Biochemist: The target is a GAF domain-containing protein from Alphaproteobacteria: MVPFQQLLDDAFPPSTDRALMRSVSQAVALASDVMENELFLKSLIGMDIRGHIRRAAVLFSVHEACKSGDLPFESEMTRMPLGGGHWVELRSGQFRAHVCRTDGPVAFPEETPTRQDQRLSNQLELFDRNPVVVPLHGALTQEMYAWLTFGANGSDLTHLCWGMPEAGRNSWLARANVLSRLGPIEVVPVDVPTSGLVLRFRDHIEEALRKNDHESNLNIKS

The starting minibinder is: SREEFFENMALQVRQMLDYIGDKKAELIRRNGYVSKKEMAILTKYLGEFFREVRQRIREELAQ

Modelled complex:
Amino acid sequence: MVPFQQLLDDAFPPSTDRALMRSVSQAVALASDVMENELFLKSLIGMDIRGHIRRAAVLFSVHEACKSGDLPFESEMTRMPLGGGHWVELRSGQFRAHVCRTDGPVAFPEETPTRQDQRLSNQLELFDRNPVVVPLHGALTQEMYAWLTFGANGSDLTHLCWGMPEAGRNSWLARANVLSRLGPIEVVPVDVPTSGLVLRFRDHIEEALRKNDHESNLNIKS
Amino acid sequence: SREEFFENMALQVRQMLDYIGDKKAELIRRNGYVSKKEMAILTKYLGEFFREVRQRIREELAQ
């Protein structure tokens, strides 16, 4: 029996989880900032592309993290063969992976022709010891297909998981919850002062709120 | 290093988001709601903060 869970965990191990969470979280926050601060993106027309903006930020951030060595995966940005856009394809161990938004940590992404086609790599018959389906060279194995699934609420990442789907049904052959595998962040006692950026903007907000309170009190009629 | 830069940016984003959330909770405790003017102030400066973070990230990636 093929140990799909062990193979998934070897390809996408807990040691990559912190860098991965950081990359995806920062992308989600950046996309949210862009969408909140550009008037045309707040319009009804702009809201139709909101998911595309978030997807682009996440895909770009993960790709760049792989290229920089922050993540150990191979990454390639290419045109989708069955669609009209680009994707980021990750490779690690015996896995290919793509990045998908889902509605929850155990949910499947929306089915598309591309996803339907790519999942065929996970047909269980391809992993049997039947001589007809065994690769000729013995060293060649069936490449497995996985997703990195994520979701967001505004600027906050809500879930991040690796999953190997069955080819023809919404069932997980293997799954890893990245956010659950992250242990408590061990706080090293380091004197890290609050940076000038945060302090400066907090001061601006406090002053503006104080001024607003003062103006509100002056408008009280006697 | 670049890793230290992104760790620092992530820390500052976390600190700023925590501050905004805490301030909203404080205003609700005080007044029962966050007024339109108060929300506008918070939104304005949070937006400016993210624009500054974005600019610093662009400068780092350009090196």

How does it sit?

Structural biologist: Both binder helices lie against the target's helical stretch from L197 to D213. Binder M16, Y45 and F49 gather around target F201, while binder K23 and R30 form salt bridges with target E206 and D213, respectively. Every structure and effect on binding here is computed, not measured.

Biochemist: Is it correct that Q12A with G32Y outperforms the starting design?

Structural biologist: Correct, it is predicted to, and it becomes the baseline. A12 gives up glutamine's hydrogen bond to target S195 and only grazes S195 and V198. Binder loop position 32 makes no lasting contact either way, so the contacts leave the gain unexplained.

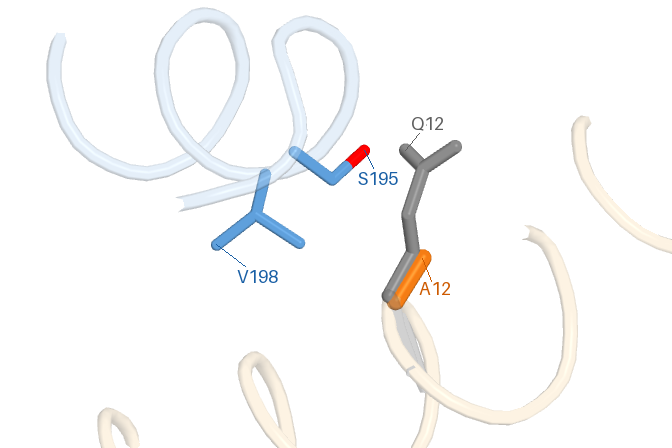
Q12A beside target S195 and V198, with the old side chain gray, the new one orange and target residues blue. Dashes in these pictures mark polar contacts in a single prediction; some don't hold up in repeat predictions, and the text doesn't count them.

Biochemist: Would it bind better or worse after R29K?

Structural biologist: Neither; predicted binding is similar, so the baseline stays. The charge is preserved, though the binder shifts, exchanging a light touch on target P184 for contact with target L30.

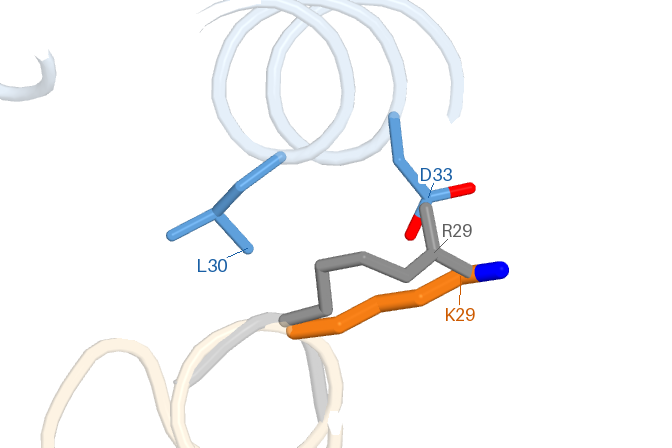
R29K with target L30 and D33.

Biochemist: Suppose someone swaps in Y19R. Is that an upgrade?

Structural biologist: No, a large predicted downgrade. The helix 1 tyrosine rests against target R202, I205 and E206 and hydrogen-bonds to E206. The variant cannot be placed reliably; perhaps losing the ring and adding positive charge near R202 both hurt.

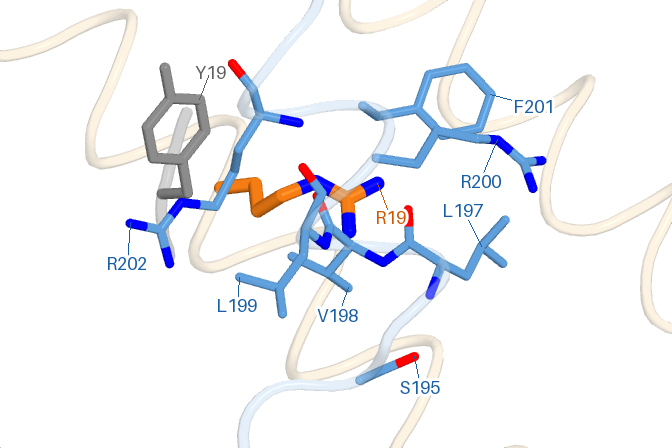
Y19R overlaid on the baseline pose, near target V198, F201 and R202.

Biochemist: With D18E, K24Q and R56M, would it become a poorer binder?

Structural biologist: Yes, a poorer one in the modelling. Binder D18 has a salt bridge to target R22, binder R56 touches target L197, and binder K24 has no stable partner in this baseline. The variant's position is uncertain, and no single mutation can be blamed.

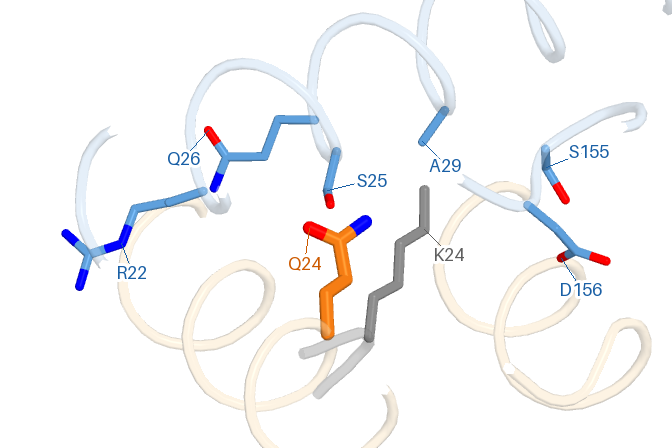
K24Q with target S25, Q26, S155 and D156.

Biochemist: Should L11W, Y19R and R29N go into affinity maturation?

Structural biologist: No, they are predicted to undermine binding badly. Binder L11 normally meets target V192, and binder R29 skims target P184. No dependable arrangement emerges, but Y19R is very damaging alone, so this says little about its companions.

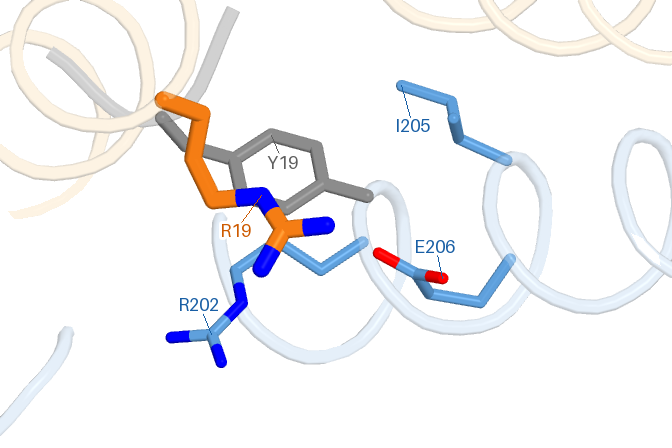
Y19R overlaid on the baseline pose, with target R202, I205 and E206.

Biochemist: Is it fair to say that Q15E, Y19W and R29K together outperform the baseline?

Structural biologist: No, that design is computed to underperform. Binder Q15 hydrogen-bonds to the backbone of target P193 and S195. Glutamate lacks its amide donor, and tryptophan lacks the hydroxyl of binder Y19. Either loss could matter, though the new geometry is unresolved.

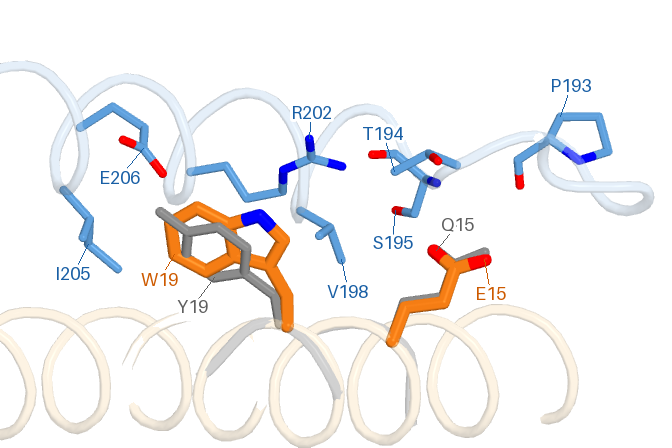
Q15E and Y19W overlaid on the baseline pose, with target P193, S195, R202 and E206.

Biochemist: Better or worse after N31D, Y32G and T43S?

Structural biologist: Far better, by prediction. On helix 2, S43 hydrogen-bonds to the backbone of target N153 and S155, where threonine has no lasting contact. Binder K24 also engages target D156 and L157, and binder L17 reaches target S25. Binder positions 31 and 32 remain without steady partners, though their contribution cannot be separated out. With glycine restored at 32, the new baseline carries Q12A, N31D and T43S.

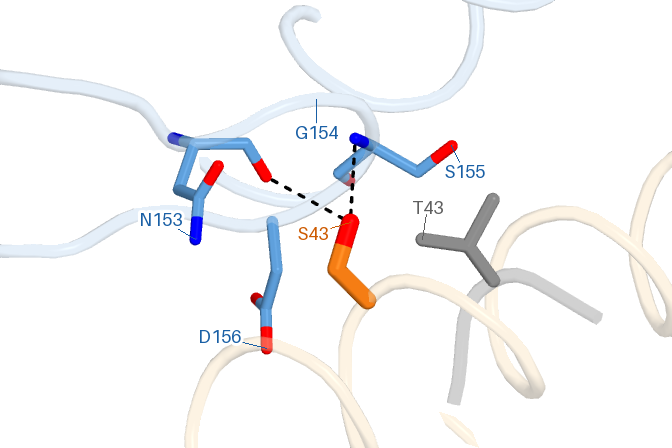
T43S with target N153, G154, S155 and D156.

Biochemist: Would swapping in S43T and R51K be an upgrade?

Structural biologist: No, a steep modelled downgrade. T43 loses the backbone hydrogen bonds and merely brushes target D156, while K51 loses a faint contact with target D33. Threonine's extra methyl may fit poorly against the target loop, although position 43 is not changed alone.

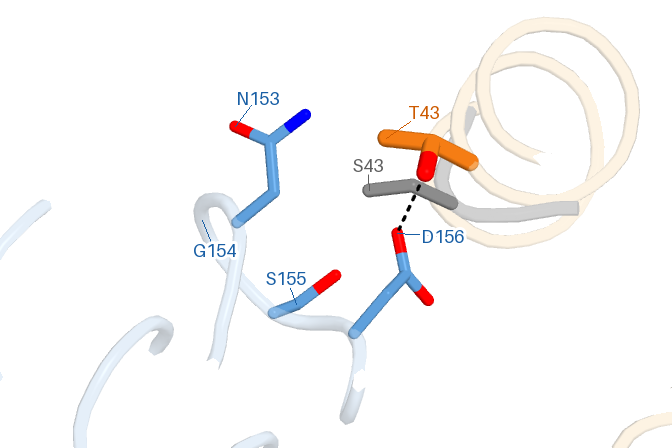
S43T with target N153, G154, S155 and D156.

Biochemist: Suppose D18Y and E48M are present. Is it a poorer binder?

Structural biologist: Yes, much poorer, the predictions say. Binder position 18 trades salt bridges with target R18 and R22 for contact with target V187, while M48 still meets target F201. Losing the charge pairing is the likelier cause, though binder S43 also loses its bond to target S155.

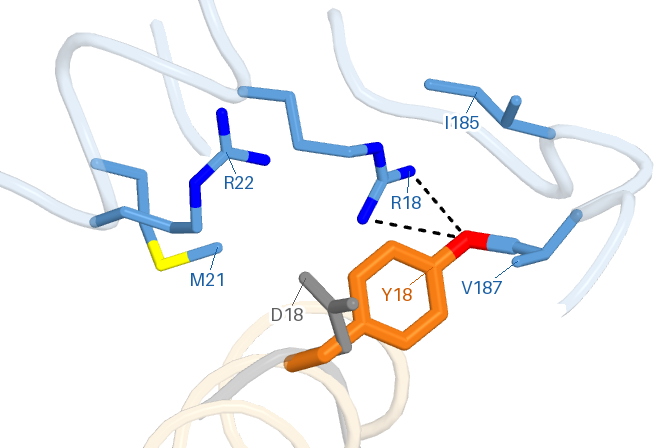
D18Y with target R18, R22 and V187.

Biochemist: Does K24M belong in an affinity-maturation round?

Structural biologist: No, it is expected to weaken binding sharply. The helix 1 lysine makes a salt bridge with target D156 and a hydrogen bond to the backbone of target L157. Methionine can replace neither and settles against target M21 and S25 as the binder shifts. This single mutation suggests that the charged tip anchors the arrangement.

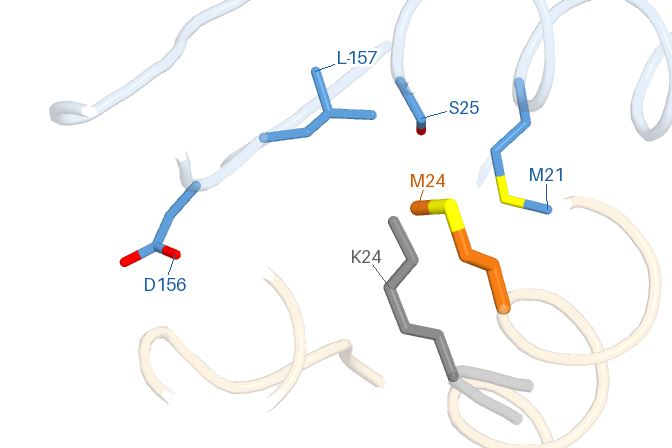
K24M with target M21, S25, D156 and L157.

Biochemist: Is it correct that L11Y, A25I and F49V beat the baseline?

Structural biologist: Incorrect; predicted binding falls far short. Binder F49 covers target L197, V198 and F201, a greasy patch that valine may be too small to fill. The other mutations add bulk near target V192, L179 and L182. Without a trustworthy placement, the cause stays open.

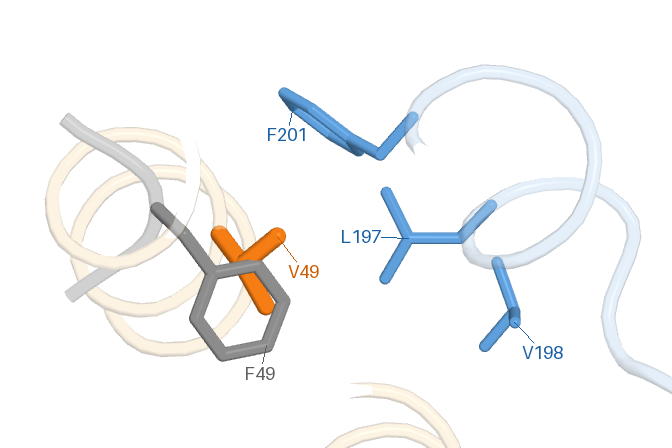
F49V with target L197, V198 and F201.

Biochemist: Would binding be better or worse with K24Y and S43P?

Structural biologist: Much worse, as modelled. Both mutations replace side chains that hydrogen-bond to the target backbone, and tyrosine cannot form the salt bridge to target D156. Proline may also distort helix 2, but where this variant sits is unclear.

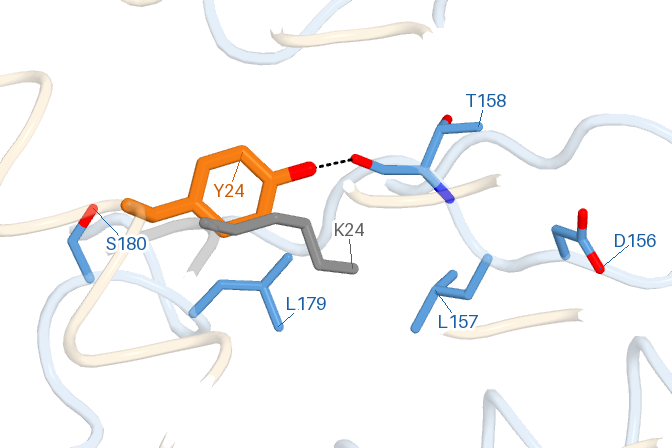
K24Y with target D156, L157 and T158.

Biochemist: Suppose L17F, R30V and E52H go in. An upgrade?

Structural biologist: No, a major computed downgrade. In the baseline, L17 lies against target R22, S25 and Q26, while binder R30 and E52 pair with target D213 and R200. Crowding or lost salt bridges could explain it, but the modelling settles on no convincing complex.

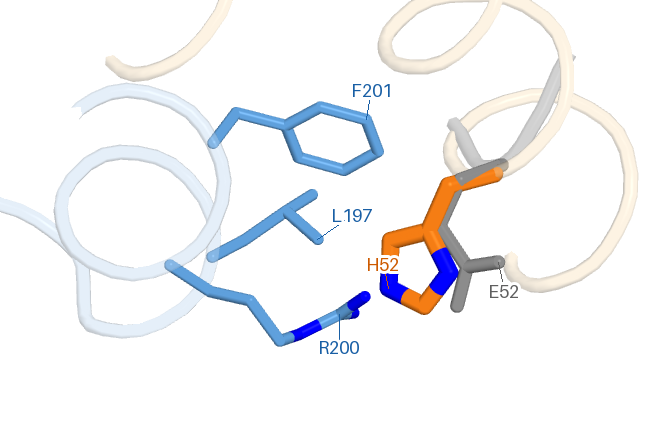
E52H overlaid on the baseline pose, with target L197, R200 and F201.

Biochemist: Would Y19H with A25L make a poorer binder?

Structural biologist: Yes, it is predicted to be far poorer. H19 keeps contact with target R202 but loses I205 and the hydrogen bond to E206, while L25 meets target I185. Histidine may lack tyrosine's reach, though the larger leucine could also disturb helix 1, which loses contacts with target R22 and S25.

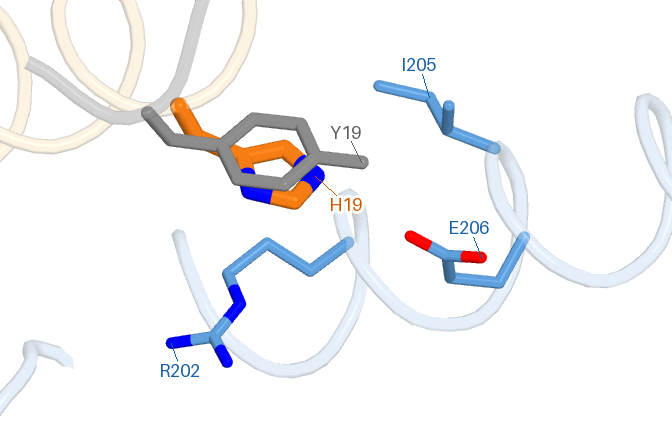
Y19H with target R202, I205 and E206.

Biochemist: Should F50L go into affinity maturation?

Structural biologist: Yes, it boosts predicted binding and joins the baseline. Both side chains reach from helix 2 to target A29. Leucine may fit that small surface more comfortably, but the unchanged partner offers no explanation.

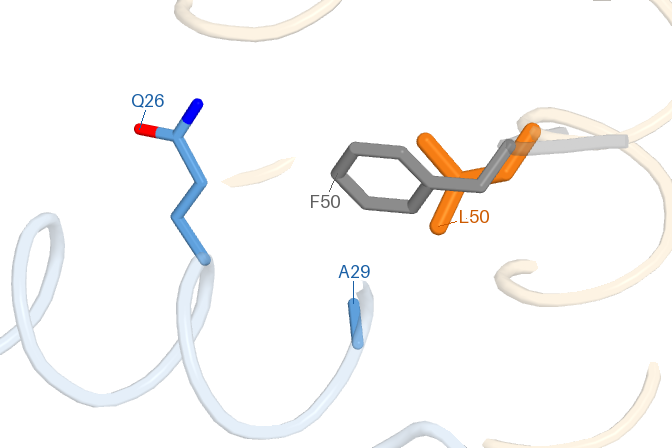
F50L with target Q26 and A29.

Biochemist: Can we say that D18E with A25R outperforms this baseline?

Structural biologist: No, it is computed to underperform by a wide margin. E18 keeps the charge yet loses the salt bridges to target R18 and R22, and R25 finds no stable partner. The binder moves, separating its K24 from target D156 and L157. Either the longer acid or the bulky arginine could be responsible.

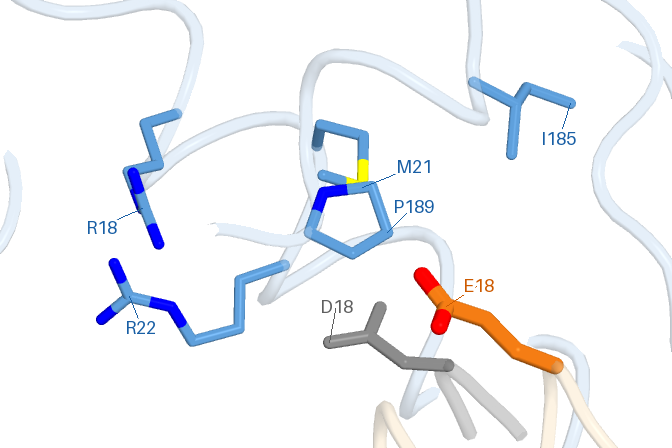
D18E with target R18, M21 and R22.

Biochemist: Better or worse after L42Y, E52I and R56D?

Structural biologist: Worse, according to the prediction. Y42 sits more firmly against target I205 and L209, and I52 adds target F201. However, D56 loses target L197, and binder K23, M39 and I41 each lose contact elsewhere. Those losses may outweigh both the added packing and the removal of a positive charge near target R200.

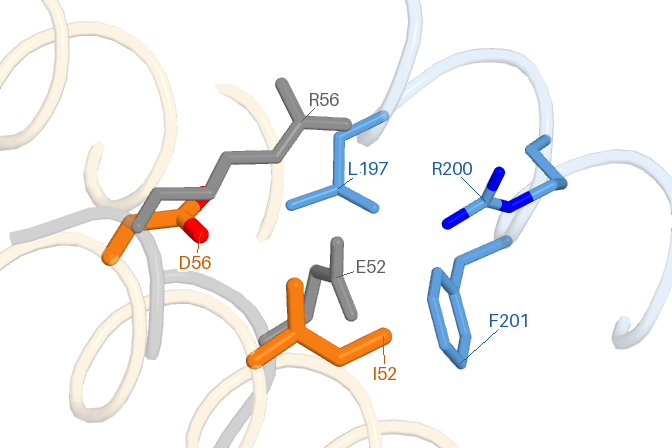
E52I and R56D with target L197, R200 and F201.

Biochemist: Which design comes out best overall?

Structural biologist: The one carrying Q12A, N31D, T43S and F50L. It is predicted to bind far better than the start, with a confidently modelled interface.

Its sequence is: SREEFFENMALAVRQMLDYIGDKKAELIRRDGYVSKKEMAILSKYLGEFLREVRQRIREELAQ

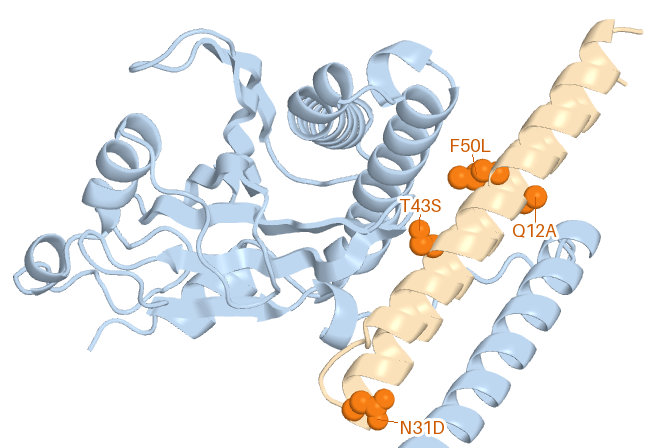
The whole final complex, with the target pale blue, the binder pale orange and side chains that differ from the start as orange spheres.

Biochemist: What does this target want from a binder?

Structural biologist: The predictions favor a hydrophobic center, with binder M16, Y45 and F49 covering the patch around target V198 and F201, and tyrosine at binder position 19 providing both a ring and a hydrogen bond to target E206.

Around that center, they favor well-placed polar groups: binder K24 for target D156 and L157, and probably binder D18 for target R18 and R22, binder Q15 for the target backbone at P193 and S195, and a small serine at binder position 43 for the backbone at target N153 and S155. Leucine is preferred to phenylalanine at binder position 50.

The clearest mutations to avoid are Y19R and K24M. Designs that enlarge binder A25, shrink F49, or replace D18 or S43 also fare poorly in the predictions, though that evidence comes only from combined mutations.